The target was an AlpA phage transcriptional regulator from Ktedonobacter, or possibly one domain of it. The site was a largely helical surface with adjoining loops, mixing hydrophobic and polar side chains, and the binder was a nanobody (VHH).

Target sequence: MSKLKRKVAVVESVFLTVKDVADLFQVDRSTVYNWMYYAGLPSMRVGRRSRRFERSQIEAWAKSREG

Starting nanobody: DVQLQESGGGSVQAGGSLTLSCTASGLTSSLITMGWYRQAPGKERELIATILSPRLISYKDSVQGRFIITRDNTGDNTKSTVTLQMNRLKPEDTAVYYCNTRDITTGEKTWGQGTRVTVSS

Predicted starting complex, target first:
Amino acid sequence: MSKLKRKVAVVESVFLTVKDVADLFQVDRSTVYNWMYYAGLPSMRVGRRSRRFERSQIEAWAKSREG
Amino acid sequence: DVQLQESGGGSVQAGGSLTLSCTASGLTSSLITMGWYRQAPGKERELIATILSPRLISYKDSVQGRFIITRDNTGDNTKSTVTLQMNRLKPEDTAVYYCNTRDITTGEKTWGQGTRVTVSS
Repeated sequence: MSKLKRKVAVVESVFLTVKDVADLFQVDRSTVYNWMYYAGLPSMRVGRRSRRFERSQIEAWAKSREG
Repeated sequence: DVQLQESGGGSVQAGGSLTLSCTASGLTSSLITMGWYRQAPGKERELIATILSPRLISYKDSVQGRFIITRDNTGDNTKSTVTLQMNRLKPEDTAVYYCNTRDITTGEKTWGQGTRVTVSS
């Protein structure tokens, strides 16, 4: 008997928070910060303390690190 | 649709090792994270390891250094097999272990049926 699959809505936001990225990749926030600092995850500062991530840039970054 | 097949669970004494395997088929994207969650009796399901690629791996602190996740994809990227090598097992590692996929582009998640791991002292 196959397991009932629930489709998660497509994330269409252009700009993601740290929490959004962590949720999307299924990692904790500390991993997202490590990726920013040591793995070249592109981000932008918004105001004094906020980080935002452009969806297309993080997908391209993820794809570039498959190899 | 993505289908998951898990194997490798069972019983082992503390200090022992087990290897879990999960094959995902029906993949339509190369941007799929695969991971392992576990749920101990009376506890919430927790994420323990995630892999997108050999360079993008994450572990929960409680398993870091003891568990090793690896991933092997078919050349056409329609199938992927993830393996969780669990070493130096402790009674607190006793749980049902679930394989999971997440398509980063669509957000779609798929869960395995779960495989039981029992670690006795």

Residues are numbered sequentially along each chain, not by an antibody scheme. All structures and binding effects described here were predicted by computation, and none was measured. Each candidate was built on and compared with the current lead, initially the starting nanobody.

## Candidate 1

T106K replaced a CDR3 threonine that only grazed target Arg55. The candidate scored level with the current lead. Lys106 found no stable partner, suggesting a peripheral position, and binder Ser30 lost its hydrogen bond to target Glu66. The mutation was not kept.

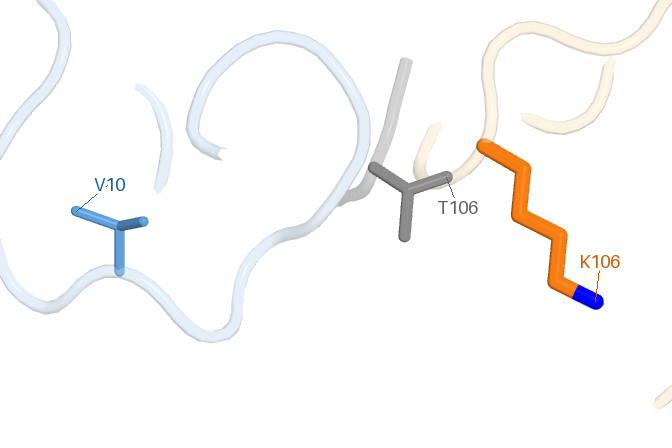
T106K is shown with target Val10, with the old side chain in gray, the new one in orange and the target in blue. The close-ups each come from a single predicted structure, whose polar contacts are dashed; the text follows the consensus of the predictions, so the two can differ.

## Candidate 2

T33S/R102D altered CDR1 and CDR3. Binder Thr33 had packed on target Phe25 and hydrogen-bonded to Gln26, while binder Arg102 had bonded to the target's Asp23 backbone and lain against Leu24 and Gln26. The pair underperformed in silico, with no reliable pose. Aspartate lacks arginine's reach and would bring negative charge near target Asp23, although the mutations were not separated.

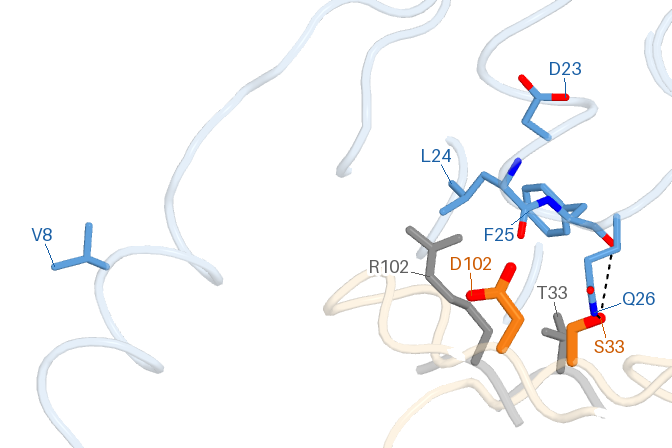
R102D and T33S are shown with target Asp23, Leu24, Phe25 and Gln26.

## Candidate 3

In R55Y/T106L, the binder gave up Arg55 of CDR2, which sat near the like-charged target Arg65, and the marginal Thr106. The score was essentially unchanged, and the lead stayed. Tyr55 merely brushed target Arg65, and Leu106 made no lasting contact. Removing the repulsion was apparently not enough in this pairing.

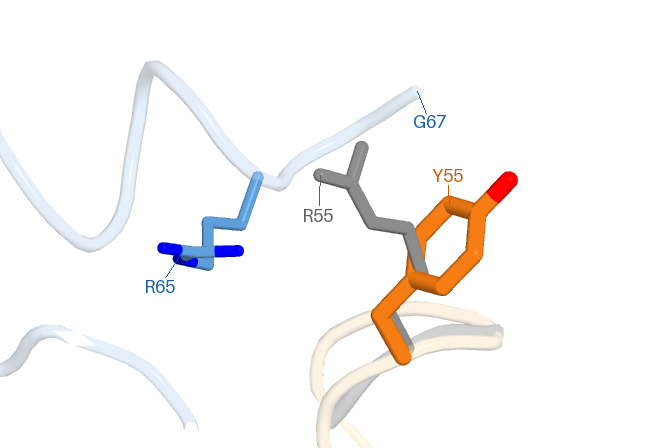
R55Y is shown with target Arg65 and Gly67.

## Candidate 4

T33G/I104W removed the binder's Thr33 side chain from target Phe25 and Gln26 and enlarged Ile104, which had packed on target Leu24 and Phe25 and bonded through its backbone to target Arg55. This candidate tied with the lead and was set aside.

The pose shifted. Gly33 lost contact, while Trp104 kept the isoleucine's interactions and also packed on target Arg55, Ile58 and Glu59. Binder Ile32 and Leu52 gained aromatic neighbors, but Leu31 left target Glu59 and Ala62, and Ser30 lost its bond to Glu66. Gains and losses may have canceled.

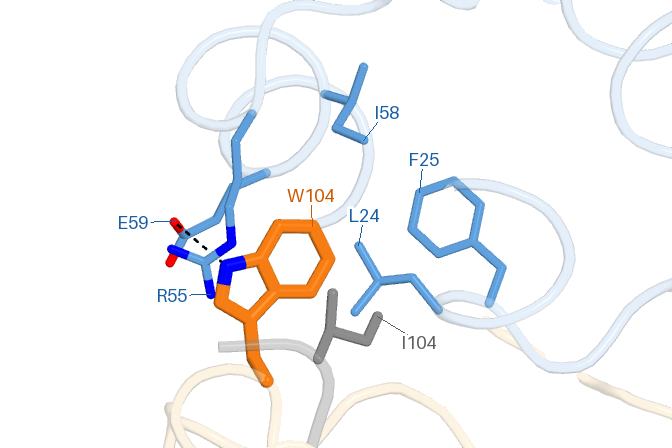
I104W is shown with target Leu24, Phe25, Arg55, Ile58 and Glu59.

## Candidate 5

N100Y/T106N changed CDR3's Asn100, a hydrogen-bond partner of target Gln26, along with the peripheral Thr106. It was inferior by the score and could not be placed confidently. Since position 106 had tolerated other residues, the likelier cause was a bulky ring crowding the polar contacts around target Gln26.

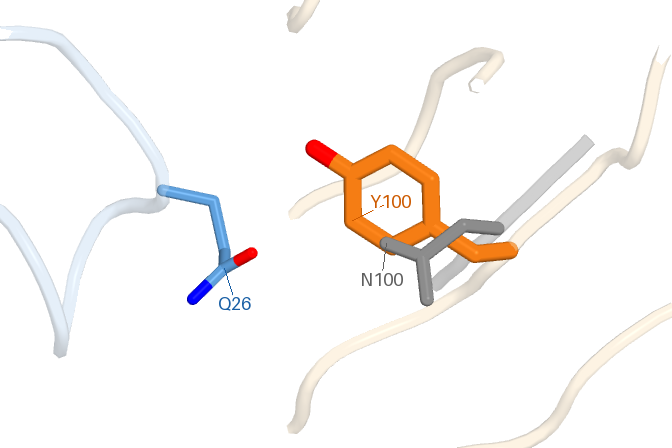
N100Y is shown with target Gln26.

## Candidate 6

P54L replaced a CDR2 proline that had no consistent contact with the target. The score could not distinguish it from the lead, which was retained. Leu54 was equally unengaged, so the added hydrophobic surface seemingly had nothing to cover.

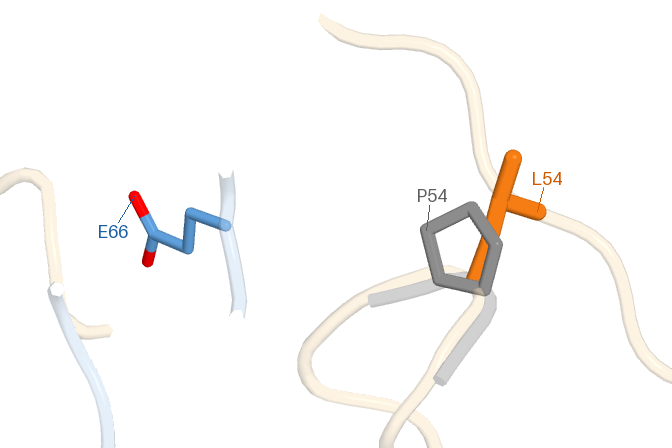
P54L is shown with target Glu66.

## Candidate 7

L31N/G107L mutated binder Leu31, which rested on target Glu59, Ala62 and Lys63, and Gly107, which lay off the interface. It scored below the lead, with an uncertain pose. Asparagine may have suited the aliphatic parts of that helix face poorly, or losing glycine may have strained CDR3.

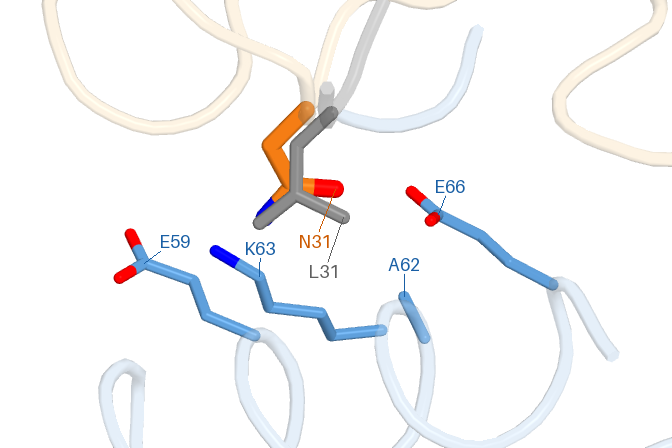
L31N is shown with target Glu59, Ala62, Lys63 and Glu66.

## Candidate 8

I104T/T105I swapped neighbors in CDR3. Both had made backbone hydrogen bonds to target Arg55, and Ile104 had also covered target Leu24 and Phe25. The swap underperformed in silico and yielded no dependable complex. A smaller, polar residue at 104 probably covered that hydrophobic patch less well, though Ile105 may have contributed.

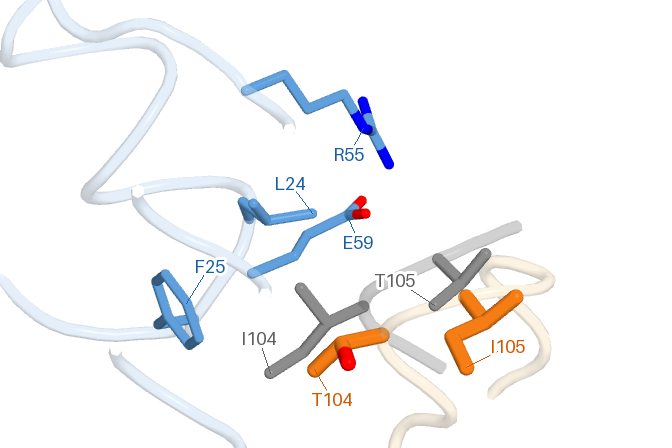
I104T and T105I are shown with target Leu24, Phe25, Arg55 and Glu59.

## Candidate 9

T50E/G107A paired a mutation at the noncontacting Gly107 with one at CDR2's Thr50, which had bonded to the backbone of target Gln26 and packed on Gln26 and Val27. The candidate scored far below the lead, and its pose was unresolved. Burying a carboxylate against this uncharged loop would plausibly be costly, but a need for glycine at 107 could not be excluded.

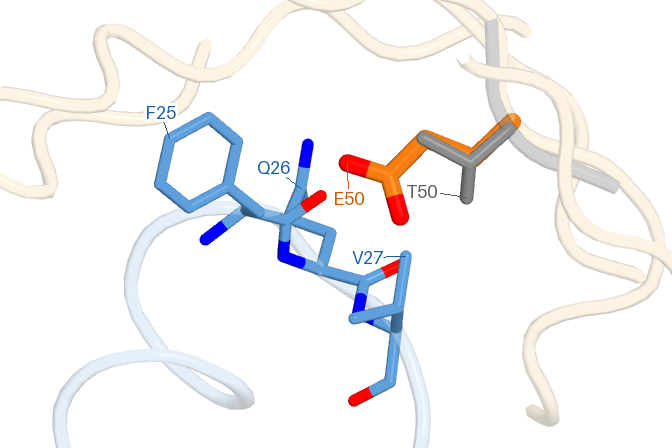
T50E is shown with target Phe25, Gln26 and Val27, with the variant laid onto the earlier design's pose.

## Candidate 10

S53D/T106L again altered Thr106, now with CDR2's Ser53, which had hydrogen-bonded to the backbone of target Arg65 and touched Glu66. By the score it was inferior, and no convincing pose emerged. Leu106 had been tolerated earlier, implicating Asp53, which lacks serine's donor hydroxyl and would sit beside acidic target Glu66.

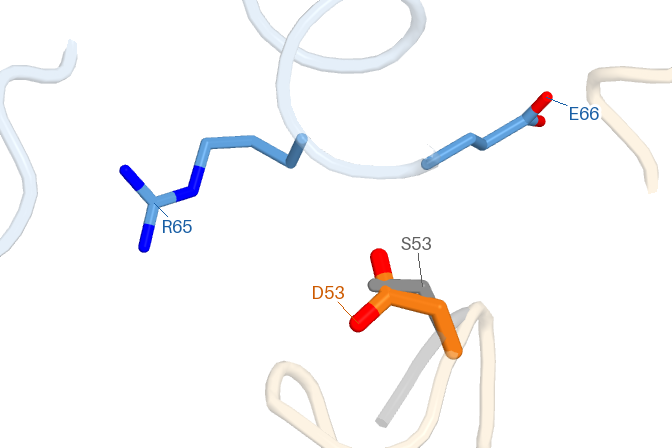
S53D is shown with target Arg65 and Glu66.

## Candidate 11

T33L alone replaced the binder threonine that contacted target Phe25 and Gln26. It scored below the lead and had no trustworthy pose. Because glycine had been accommodated here alongside Trp104, excess bulk seemed a likelier explanation than the missing hydroxyl alone.

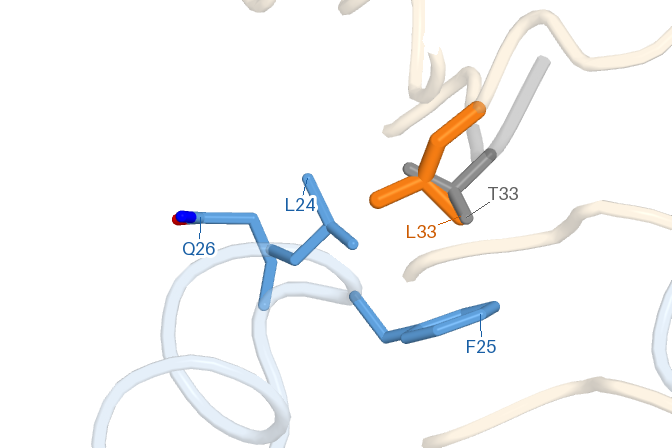
T33L is shown with target Leu24, Phe25 and Gln26.

## Candidate 12

T33F/T106M substituted the same threonine beside target Phe25 and Gln26, plus the barely engaged Thr106. This pair underperformed in silico, without a settled binding mode. As with leucine, the ring at 33 probably lacked room, though Met106 was not tested alone.

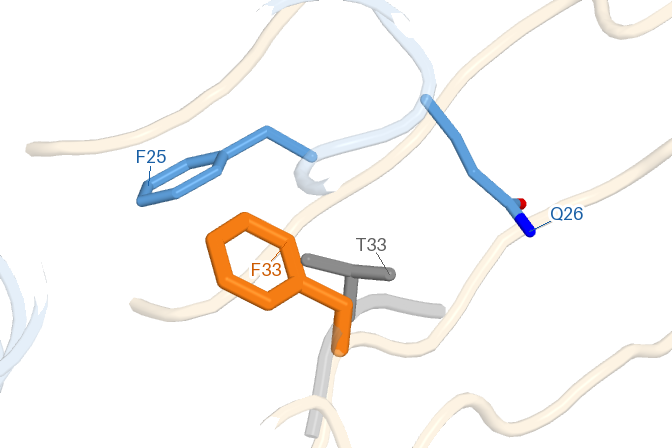
T33F is shown with target Phe25 and Gln26.

## Candidate 13

S53I exchanged the binder serine that met the target's Arg65 backbone and Glu66 side chain. The result was inferior by the score, and the model could not position it reliably. Isoleucine, like aspartate, is larger than serine and lacks its hydroxyl, suggesting that the position favored a small hydrogen-bond donor.

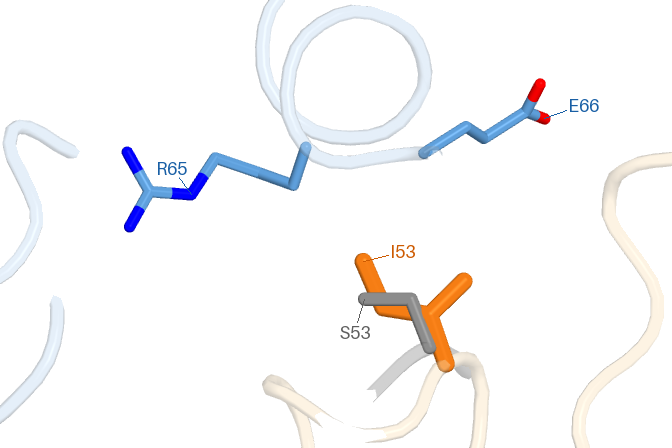
S53I is shown with target Arg65 and Glu66.

## Candidate 14

T50N/L52Y changed CDR2 at Thr50, which engaged target Gln26 and Val27, and at Leu52, which packed on target Ala62. It outperformed the current lead in silico and replaced it.

Asn50 packed on target Gln26 and hydrogen-bonded to it and to the Phe25 backbone. Tyr52 kept the Ala62 contact and reached target Glu66, adding packing and a hydrogen bond. These gains apparently outweighed the loss of the bonds from binder Ser30 to Glu66 and from Thr33 to Gln26, and of binder Leu31's contact with Ala62.

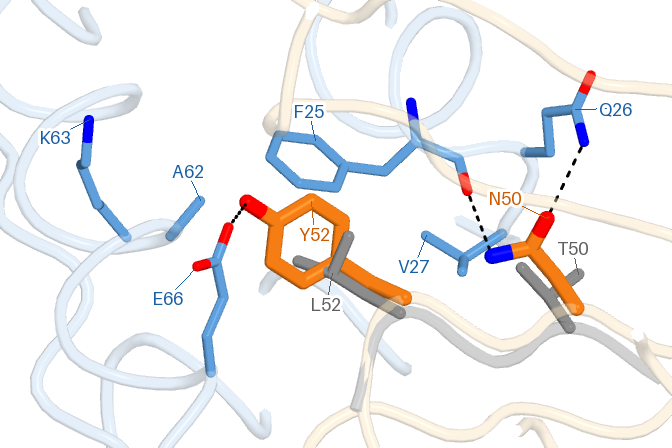
T50N and L52Y are shown with target Phe25, Gln26, Val27, Ala62, Lys63 and Glu66.

## Candidate 15

S30G/T33M was built on this new lead, in which binder Ser30 only skimmed target Lys63 and Glu66, and Thr33 packed on Phe25 and Gln26. The candidate was far inferior by the score and lacked a credible pose. Met33 fitted the pattern of overly large residues at that position, although this pair could not clear Gly30.

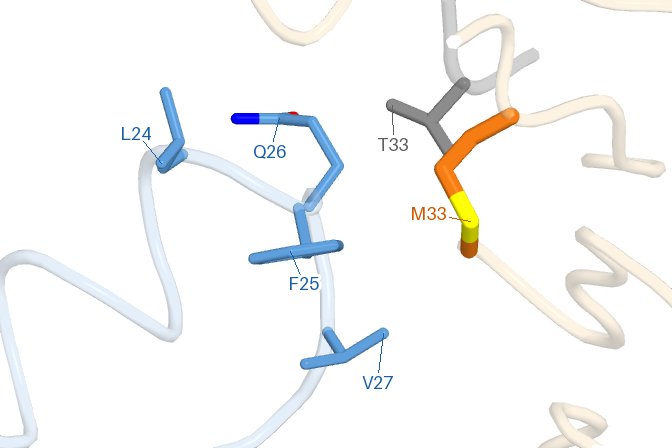
T33M is shown with target Leu24, Phe25, Gln26 and Val27.

## Candidate 16

L31I moved the branch point of the binder side chain lying on target Glu59 and Lys63. It scored below the lead. Ile31 kept the same partners, while binder Ser58 lost its hydrogen bond to target Thr31. The local contacts did not explain the decline.

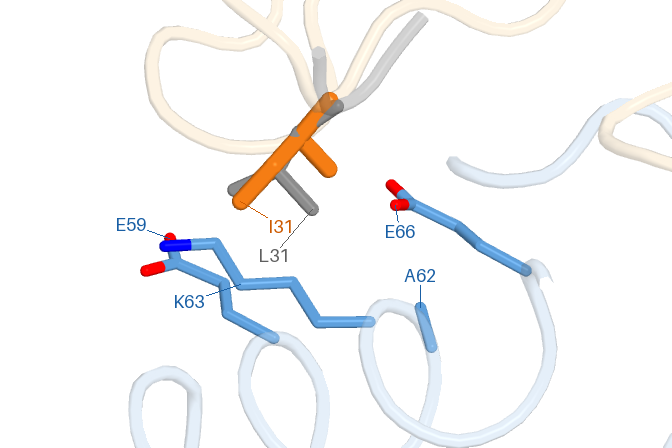
L31I is shown with target Glu59, Ala62, Lys63 and Glu66.

## Candidate 17

N50T reverted the binder asparagine that bonded to target Gln26 and the Phe25 backbone, leaving Tyr52 in place. It scored on a par with the lead, which kept Asn50. Thr50 again bonded to the target's Gln26 backbone and binder Thr33 gained hydrogen bonds to Gln26 and the Leu24 backbone, while some packing on Gln26 and binder Ser58's bond to target Thr31 were lost. With either residue serving at 50, L52Y probably accounted for the earlier gain.

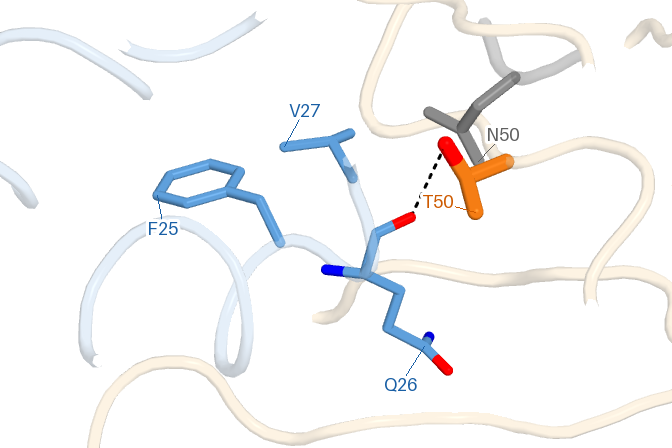
N50T is shown with target Phe25, Gln26 and Val27.

## Candidate 18

S30G/S58G removed the side chains of binder Ser30, in slight contact with target Lys63 and Glu66, and Ser58, which packed on target Val27 and bonded to Thr31. The pair was superior by the score and became the current lead.

Gly30 had no persistent contact, and Gly58 only grazed the serine's former partners. Binder Leu47 now packed on target Val27 and Tyr52 on Phe25, although binder Tyr37 lost its bond to Gln26 and Asn50 its bond to the Phe25 backbone. Smaller residues may have let the hydrophobic surfaces settle together, but neither mutation could be credited alone. The result also pointed to Met33 as the liability in candidate 15.

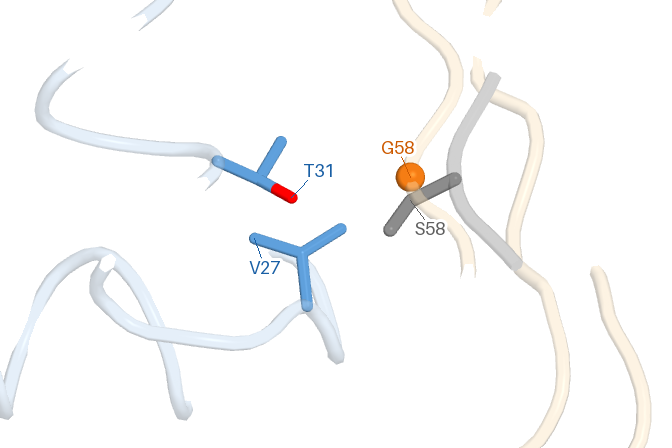
S58G is shown with target Val27 and Thr31.

## Candidate 19

R55E reversed the charge of binder Arg55, which by now packed against the like-charged target Arg65. It scored above the lead and was adopted. Glu55 formed a salt bridge with target Arg65, and binder Leu31 gained packing on Lys63. Since tyrosine had made no evident difference in an earlier background, the benefit probably came from creating an attraction as well as removing a repulsion.

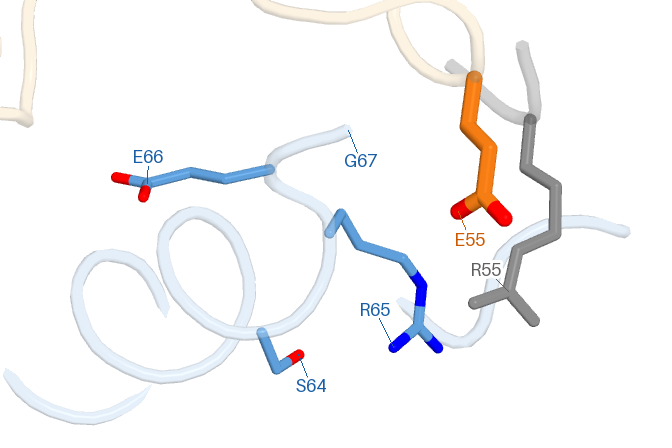
R55E is shown with target Ser64, Arg65, Glu66 and Gly67.

## Requirements of the site

Candidate 19 was the best design, carrying S30G/T50N/L52Y/R55E/S58G. It scored far above the starting nanobody, and its interface was predicted with moderate confidence.

Final sequence: DVQLQESGGGSVQAGGSLTLSCTASGLTSGLITMGWYRQAPGKERELIANIYSPELIGYKDSVQGRFIITRDNTGDNTKSTVTLQMNRLKPEDTAVYYCNTRDITTGEKTWGQGTRVTVSS

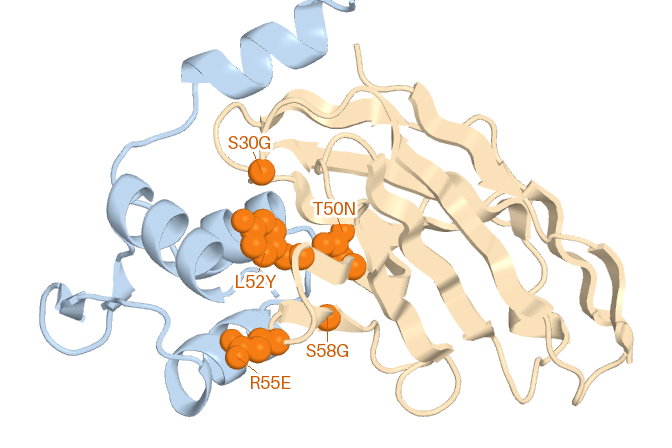
The whole final complex is shown with the target in pale blue, the binder in pale orange and the side chains that differ from the start as orange spheres.

The predictions favored a close fit around target Leu24 to Val27. This meant a small residue at binder position 33, asparagine or threonine at 50, and a large hydrophobic residue at 104. The lead also kept Asn100 bonded to target Gln26, Arg102 bonded to the Asp23 backbone, framework Tyr37 and Leu47 packed on Gln26, and the backbone of 104 and 105 bonded to target Arg55.

Along the target's C-terminal stretch, they favored binder Leu31 against Glu59 and Lys63, Tyr52 reaching Glu66, Ser53 at the Arg65 backbone, and Glu55 paired with Arg65. Binder Leu56, never varied, covered target Trp35, Trp61 and Arg65. Glycines at binder positions 30 and 58 helped as a pair, while 54 and 106 offered no evident gain. Binder Asp61 remained near the like-charged target Asp28 and was untested.

The predictions most clearly disfavored bulk at binder position 33 and isoleucine at 31 or 53. On the weaker evidence of paired mutations, they also argued against acidic residues at 50, 53 or 102, a ring at 100, polar residues at 31 or 104, and replacement of Gly107.